Scientist: The target is a K Homology domain-containing protein, possibly just one domain of it: MAGTIDMKLMRYINLLSKVSGVRTTKCFLYNNQIVFAVPKNLVSKAIGKGAENVRKLKSILGKRIKIVSIPSSNSREEISRFVESIVEPVEFNMLNINNGVLTISANRQSKAALIGRNRVREKELFEILKNSFNIREFKIV

The starting binder is a nanobody, numbered sequentially along its chain: EVQLVESGGGLVQAGESLRLSCAASGSTYSINTMGWYRQPPGKQREGVAAISSDGWIWYAESVKGRFAISKANAKNTVYLQMNSLRPEDTAVYYCKVRTATDTYWGQGTQVTVSS

Predicted structure:
């Protein structure tokens, strides 16, 4: 029996497949965006020429749409690129992982944006990192 | 690979307007975000405006209401209309493009606003 959020995510995944022909099981919400993580070689297909697929999805769903690449490894570099893709246009200085603790450093304005009102964005990002990379603790410094 | 060509900078008086453009070429199908950053004299580079592939737009607080970002999808070109320019807008302006995997920067174009 699926909950309401599970039904919404499955609807999003099915619409991506219908619109673009790209199938993925990796879909999450971040900063009022629907984020689809797809294999690197399918990113262009998911976006479409002139972003036609992404624009169509936005029109149907009424929410911002972002396509990111599934990391090819769990290296620090690949995880950093993945996080950069999710949080843009907000920037951070460094990302480090040490013993399951992921730390992002950022200036004061960026830190506030990464945390978000009532720490909502921080919580969303931590859930993505925990589920994707088995991160047990997340810090923004 | 993505190559970026910026244009439109120059010297103007306070209160005047300029329009910057940045044309992207190469492997452009995977572009997620195009935008503008600036580096004022003696200061760190800062974000100005960005536009995503789904049409979402972001502005830095210091430029809201004065600057407008837009995109010509068929040309993979992003524009920054800069109105009501002030001396503090003086900076090297950089085009930035993010794909799903990589970031590309233009060489920069100088904007100078005199009083």
């Amino acid at each position: 029996m699926a909950g309401t959020i599970d039904m919404k995510l499955m609807r999003y995944i099915n619409l991506l497949s219908k619109v673009s022909g790209v199938r993925t099981t990796k879909c999450f919400l971040y900063n009022n965006q629907i984020v689809f993580a797809v294999p690197k070689n399918l990113v262009s297909k998911a976006i479409g020429k002139g972003a036609e697929n992404v624009r169509k999805l936005k029109s149907i769903l009424g929410k911002r749409i972002k396509i990111v690449s599934i990391p090819s490894s769990n290296s620090r570099e690949e995880i950093s690129r993945f996080v950069e893709s999710i949080v843009e246009p907000v920037e951070f200085n460094m990302l480090n992982i040490n013993n399951g603790v992921l730390t992002i450093s950022a200036n004061r304005q960026s830190k506030a944006a990464l945390i978000g009102r009532n720490r909502v964005r921080e919580k969303e990002l931590f859930e993505i990192l925990k589920n994707s990379f088995n991160i047990r603790e997340f810090k923004i410094v | 690979e993505v190559q970026l060509v910026e244009s439109g900078g120059g010297l103007v008086q306070a209160g005047e307007s300029l329009r910057l453009s940045c044309a992207a070429s190469g492997s452009t199908y995977s572009i997620n975000t195009m935008g503008w950053y600036r580096q004022p004299p003696g200061k760190q580079r800062e974000g100005v405006a960005a536009i995503s592939s789904d049409g979402w737009i972001w502005y830095a607080e210091s430029v809201k209401g004065r600057f407008a970002i837009s995109k010509a999808n068929a040309k993979n070109t992003v524009y920054l209309q800069m109105n009501s320019l002030r001396p503090e807008d003086t900076a090297v302006y950089y085009c930035k493009v993010r794909t799903a995997t990589d970031t590309y920067w233009g060489q920069g174009t100088q904007v100078t606003v005199s009083s």

Colleague: Every structure and binding outcome here is computed rather than measured.

Scientist: What happens with G55W+A100Y?

Colleague: The modelled interaction gets weaker. In the starting binder, Gly55 in CDR2 grazes target Lys58, and Ala100 in CDR3 rests against target Val43. Two large rings may crowd these spots, but the candidate has no reliable pose to show that.

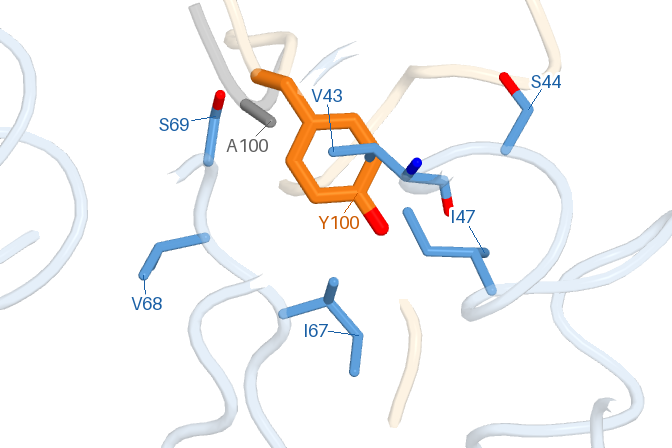
A100Y overlaid on the earlier pose near target Val43, Ile67 and Ser69, with the old side chain gray, the new one orange and target residues blue. The close-ups each come from a single predicted structure, whose polar contacts are dashed; the text follows the consensus of the predictions, so the two can differ.

Scientist: And D54Q+G55I, both in CDR2?

Colleague: Predicted binding weakens, with no dependable placement. The binder's Asp54 lies against target Lys58 and Arg64, hydrogen-bonding to Lys58 through its own backbone and also to the backbone of target Ile65. Losing its charge could matter, as could losing the flexibility of glycine next door. The starting design remains the incumbent.

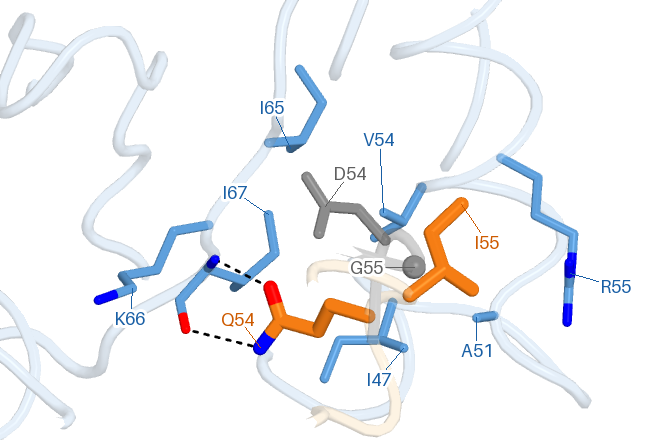
D54Q+G55I near target Val54, Arg55 and Ile65.

Scientist: What about Y29Q in CDR1?

Colleague: This gives a stronger modelled interaction and becomes the incumbent. The binder's Tyr29 only brushes target Ser44, Ile47 and Lys49, and glutamine still brushes the first two. Elsewhere, binder Asp54 stops packing against target Arg64. The contacts don't explain the gain.

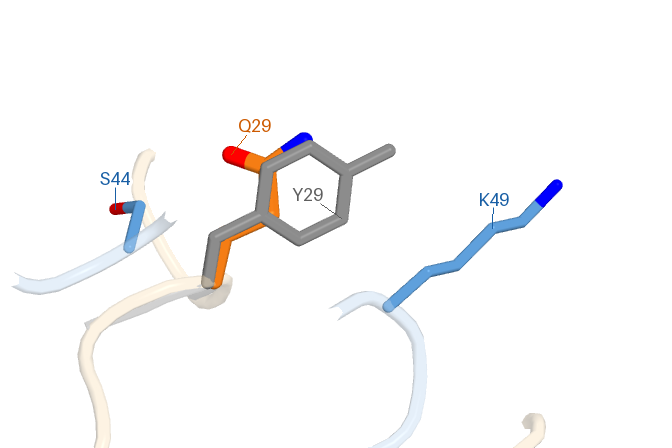
Y29Q beside target Ser44 and Lys49.

Scientist: How does its neighbour respond to S30L?

Colleague: The interaction comes out weaker in the model. Binder Ser30 lightly touches target Val43, Ser44 and Ile47. Leucine might seem a natural partner for that partly hydrophobic patch, yet no trustworthy pose emerges. Perhaps there is only room for something small.

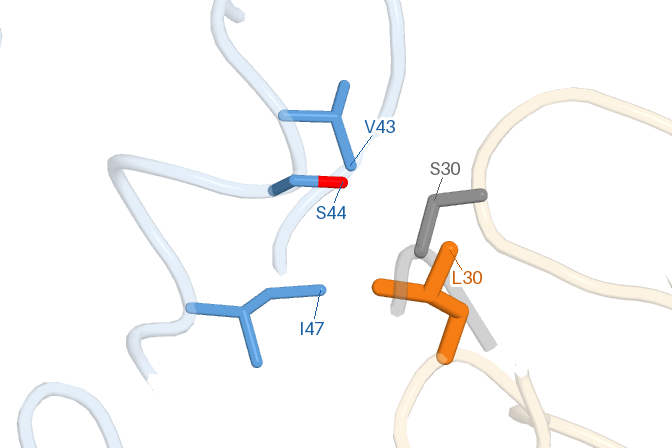
S30L beside target Val43, Ser44 and Ile47.

Scientist: What does K96N+R98Y do in CDR3?

Colleague: It makes the predicted interaction much weaker. In the incumbent, Lys96 forms a salt bridge with target Glu91, while Arg98 packs against target Glu84 and Glu88 and pairs with the charge of Glu84. The candidate can't be placed with confidence. Removing two positive charges opposite an acidic surface is a plausible cause, though their shares can't be separated.

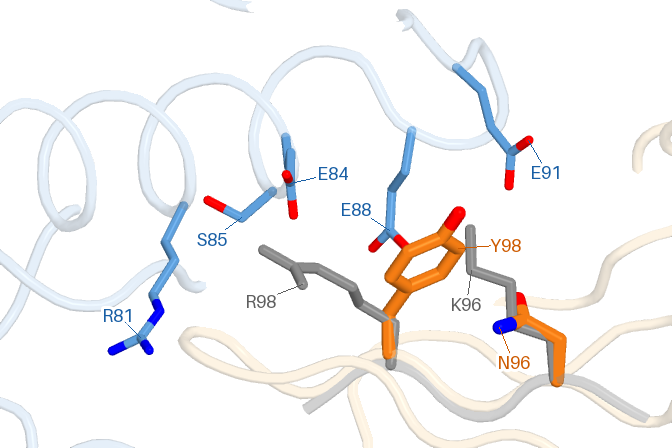
K96N+R98Y overlaid on the earlier pose near target Glu84, Glu88 and Glu91.

Scientist: Take N32K+W56R+T101N, one edit in each CDR.

Colleague: Modelled binding is far weaker, and the pose is uncertain. Beforehand, binder Asn32 hydrogen-bonds to the backbone of target Ile67, Trp56 lies against target Arg64 and Pro89, and Thr101 against target Lys40. An arginine facing Arg64 could be repelled, but any of the edits may be responsible.

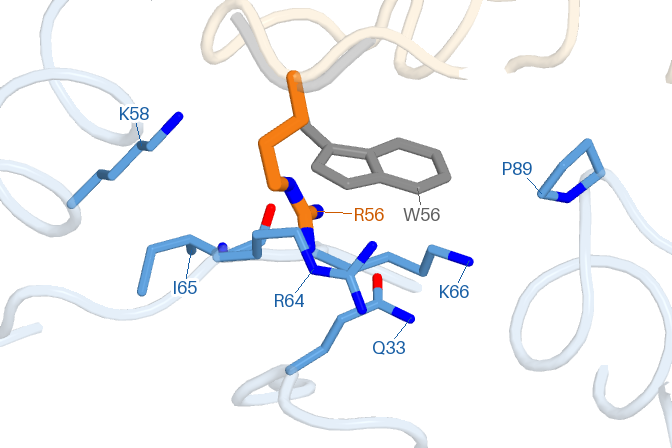
W56R overlaid on the earlier pose near target Lys58, Arg64 and Pro89.

Scientist: And T33A+D54Y+W56D?

Colleague: The modelled interaction gets much stronger, making this the incumbent. The pose shifts. Binder Ala33 still packs against target Glu88, without threonine's hydrogen bond. Tyr54 lies against target Lys58, Arg64 and Ile65, keeps the bond to the Ile65 backbone, and has a backbone hydrogen bond to Arg64 where aspartate had one to Lys58. Asp56 retains tryptophan's contact with target Pro89 and forms a salt bridge with Arg64.

Binder Ala50 and Ser52 also settle against Pro89, and Trp58 reaches target Val90, while Ala100 leaves target Val68. In effect, CDR2's ring and acid trade places, which may suit Arg64 by offering both packing and an opposite charge. No single edit can take the credit.

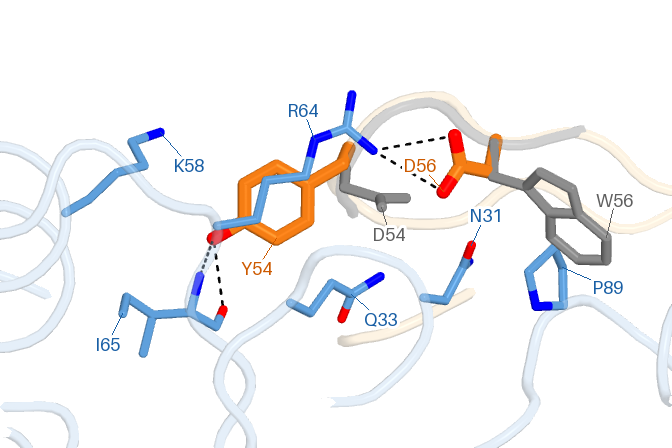
D54Y+W56D near target Lys58, Arg64, Ile65 and Pro89, with the old binder overlaid on the new pose.

Scientist: From there, what about N32Y+A50V+D102E?

Colleague: Predicted binding becomes much weaker. Binder Tyr32 keeps asparagine's bond to the target Ile67 backbone, adds one to the Val68 backbone, and packs against Lys66 and Ile67. In CDR2, Val50 extends alanine's contact from target Pro89 to Glu91. In CDR3, Glu102 preserves the salt bridge with target Lys40. However, binder Ala100 loses its backbone hydrogen bonds with target Ser69. The extra bulk may push CDR3 off that strand, costing more than the new contacts return.

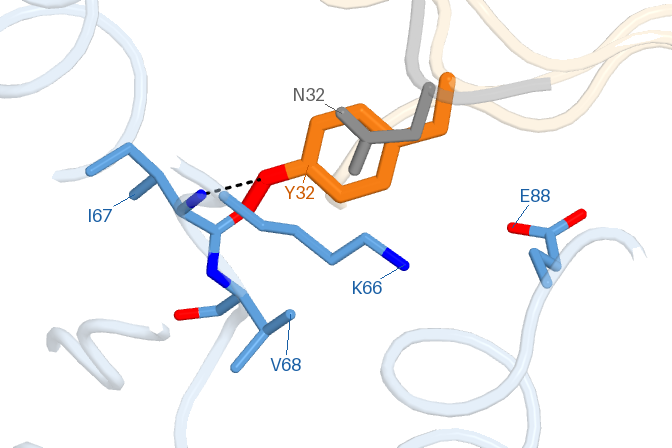
N32Y beside target Lys66, Ile67, Val68 and Glu88.

Scientist: How does Q29W+D56L fare?

Colleague: Its modelled interaction is far weaker. Binder Trp29 touches target Gly50, where glutamine was touching Ile47. Leu56 stays against target Pro89 but cannot form a salt bridge with Arg64. Binder Glu61 gains one with target Arg108, yet Tyr54 loses its backbone bond to Arg64, Arg98 its packing on target Glu88, and Ala100 a backbone bond with target Ser69. The missing acid is a reasonable suspect, though the tryptophan may contribute.

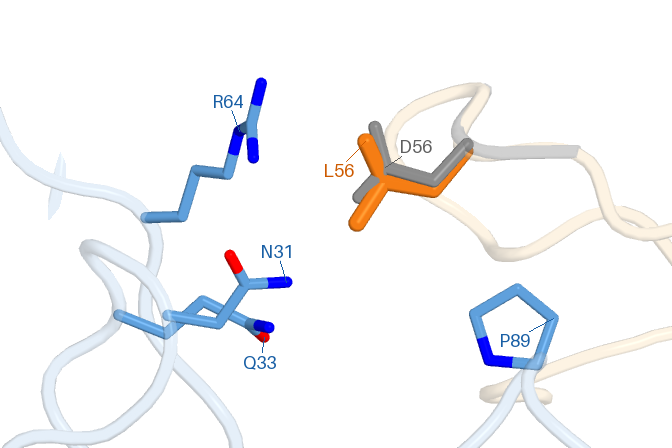
D56L near target Gln33, Arg64 and Pro89.

Scientist: What comes of A50G+T101R?

Colleague: A stronger predicted interaction, so both edits enter the incumbent. Binder Gly50 only skims target Pro89, which alanine packed against, and Ser52 loses its packing there too. Arg101 rests on target Lys40 and Val43, as threonine did. Its long side chain may cover them better, but the contacts offer no clear explanation.

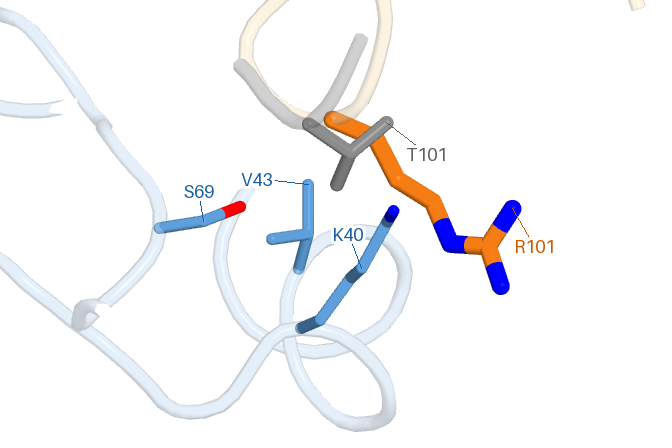
T101R near target Lys40, Val43 and Ser69.

Scientist: Position 54 faces basic target residues. What does Y54E do?

Colleague: It weakens the modelled interaction. Binder Glu54 does form salt bridges with target Lys58 and Arg64, and Arg101 gains a hydrogen bond to the backbone of target Lys40. But tyrosine's packing on Lys58 and target Ile65 disappears, along with its bond to the Ile65 backbone. Exposed salt bridges compete with water and apparently don't make up for that fit.

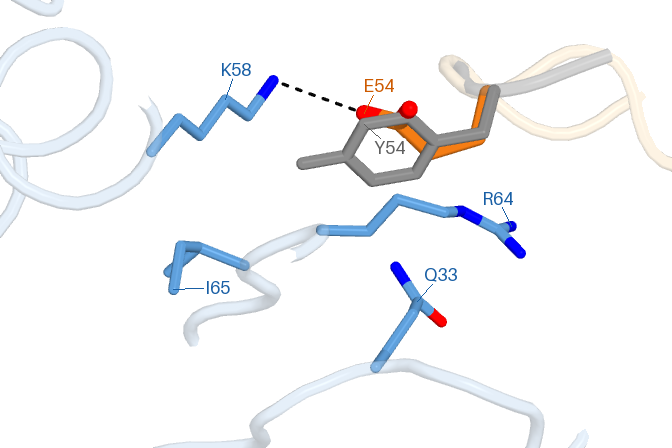
Y54E beside target Lys58, Arg64 and Ile65.

Scientist: And Q29S?

Colleague: Predicted binding is essentially unchanged, so the incumbent keeps glutamine. That residue now rests on target Gly50, while serine touches Ala51 instead. Either polar side chain seems adequate against this target loop.

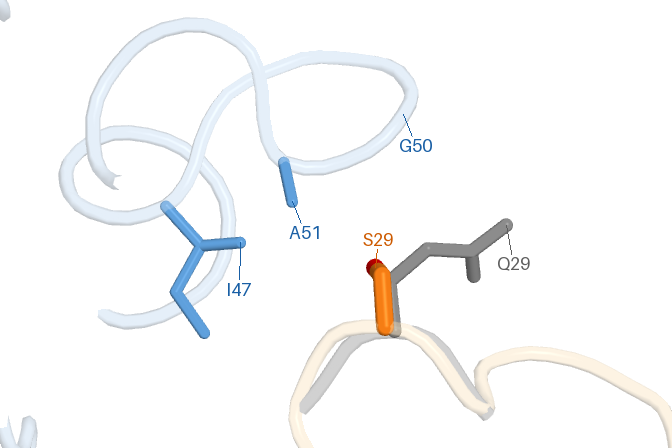
Q29S near target Ile47, Gly50 and Ala51.

Scientist: What about Y59N in CDR2?

Colleague: The modelled interaction holds about level, and the incumbent stays. Both tyrosine and asparagine hydrogen-bond to target Gln109 through the binder's backbone, which probably explains why the side chain matters little.

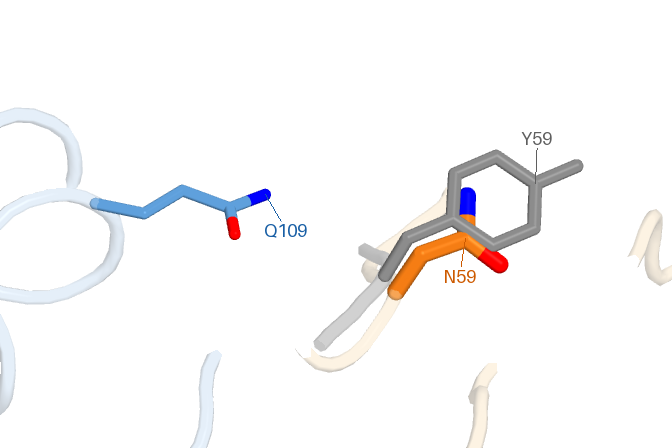
Y59N beside target Gln109.

Scientist: Suppose the edits are Q29T+S52V+R101W.

Colleague: Then the predicted interaction gets much weaker, with no convincing pose. The incumbent has Gln29 on target Gly50, Ser52 just touching target Pro89, and Arg101 against target Lys40 and Val43. A branched valine or rigid tryptophan might fit poorly, but the cause is unresolved.

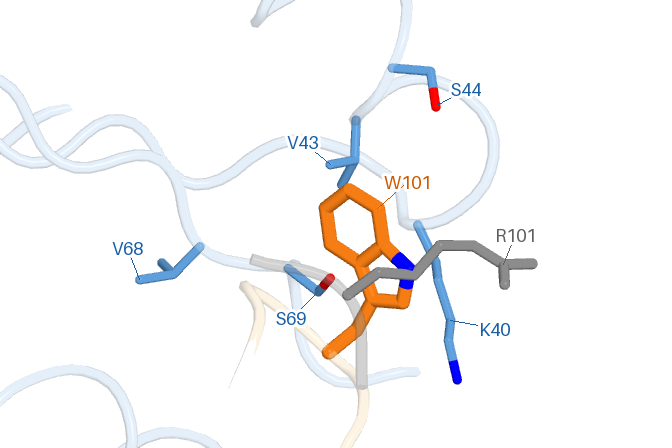
R101W overlaid on the earlier pose near target Lys40, Val43 and Ser69.

Scientist: How about Y54L+W58F?

Colleague: Binding is computed to be far weaker, and the placement is unreliable. Binder Tyr54 provides its packing and the bond to the target Ile65 backbone. Trp58 spreads across target Pro89, Val90 and Glu91 and hydrogen-bonds to Ser110. Both replacements are smaller and have no side-chain hydrogen-bond donor, so either could hurt.

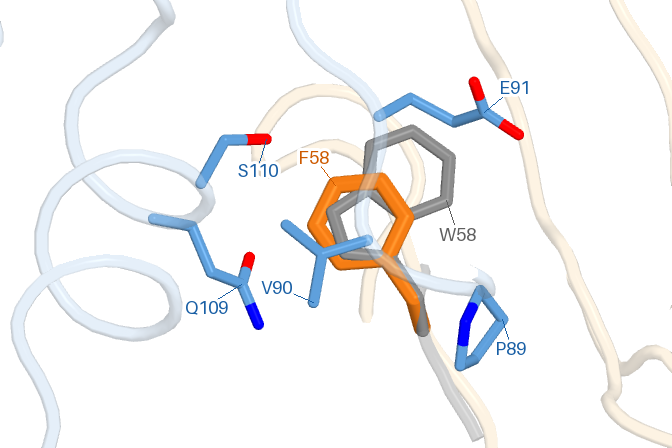
W58F near target Pro89, Val90, Glu91 and Ser110.

Scientist: What does T103V do in CDR3?

Colleague: The modelled interaction strengthens, and this candidate becomes the incumbent. Neither threonine nor valine makes lasting contact with the target. Swapping a hydroxyl for a methyl group might influence the loop's shape, but that is conjecture.

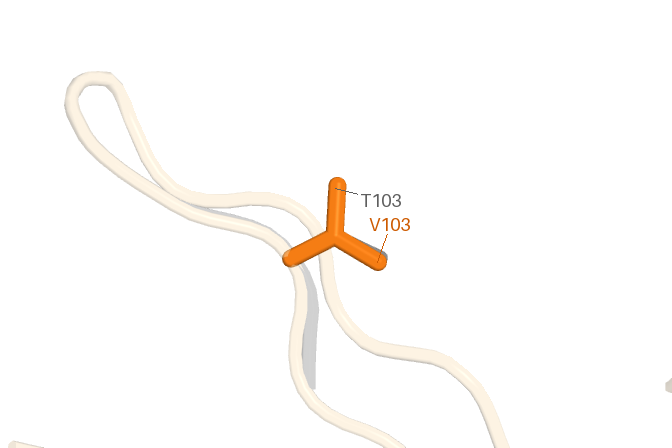
T103V, with no target residue close enough to draw.

Scientist: And Y54L by itself?

Colleague: That alone makes the predicted interaction much weaker. Binder Leu54 packs against target Gln33 and Arg64, but gives up tyrosine's packing on target Ile65 and the bond to its backbone. Binder Asp56 gains a hydrogen bond to Gln33, while Ser30 loses its packing on target Ile47. Glutamate forfeited the same Ile65 contacts, which suggests that they matter and that hydrophobicity alone is not enough.

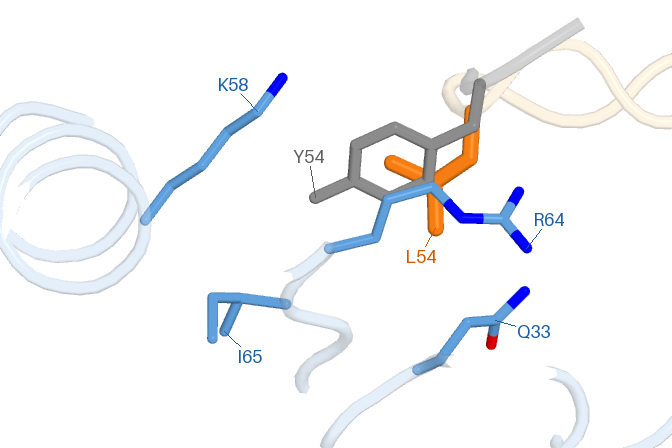
Y54L near target Gln33, Arg64 and Ile65.

Scientist: Which design is best overall?

Colleague: The one carrying Y29Q+T33A+A50G+D54Y+W56D+T101R+T103V. Its modelled interaction is much stronger than the starting design's, and its interface is predicted with confidence.

Its sequence is: EVQLVESGGGLVQAGESLRLSCAASGSTQSINAMGWYRQPPGKQREGVAGISSYGDIWYAESVKGRFAISKANAKNTVYLQMNSLRPEDTAVYYCKVRTARDVYWGQGTQVTVSS

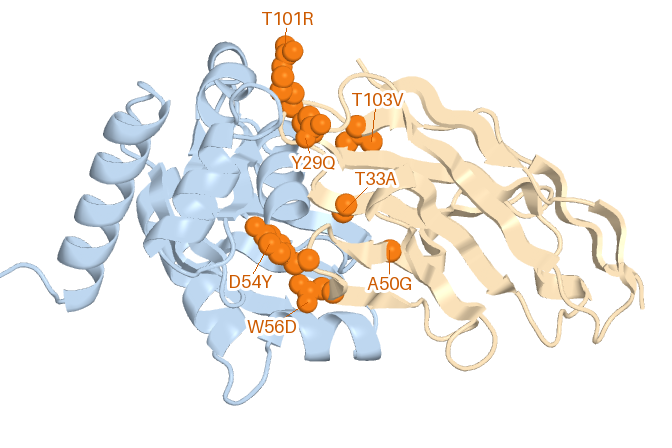
The whole final complex, with the target pale blue, the binder pale orange and side chains that differ from the start as orange spheres.

Scientist: So what does this target want from a binder?

Colleague: In CDR2, the predictions favor tyrosine at 54, packing against target Arg64 and Ile65 and bonding to the Ile65 backbone, beside an acid at 56 that pairs with Arg64. Binder Trp58 covers target Pro89 through Glu91, and framework Tyr37 hydrogen-bonds to Glu91.

In CDR3, the favored design has a positive Arg98 opposite target Glu84 and Glu88, a small Ala100 bonding through its backbone to target Ser69, Arg101 against target Lys40 and Val43, and a negative Asp102 paired with Lys40. Valine at 103 is preferred to threonine, for unclear reasons. In CDR1, glutamine or serine serves at 29, Ser30 meets target Ile47, and Asn32 bonds to the target Ile67 backbone.

The clearest things to avoid are leucine or glutamate at binder position 54 and leucine at 30. More tentatively, since those edits came in groups, the predictions discourage extra bulk at 32, 50, 55 and 100, and removing the charges at 56, 96 and 98. They seem to favor keeping the hydrogen bonds to the target's strand backbone over simply adding contacts.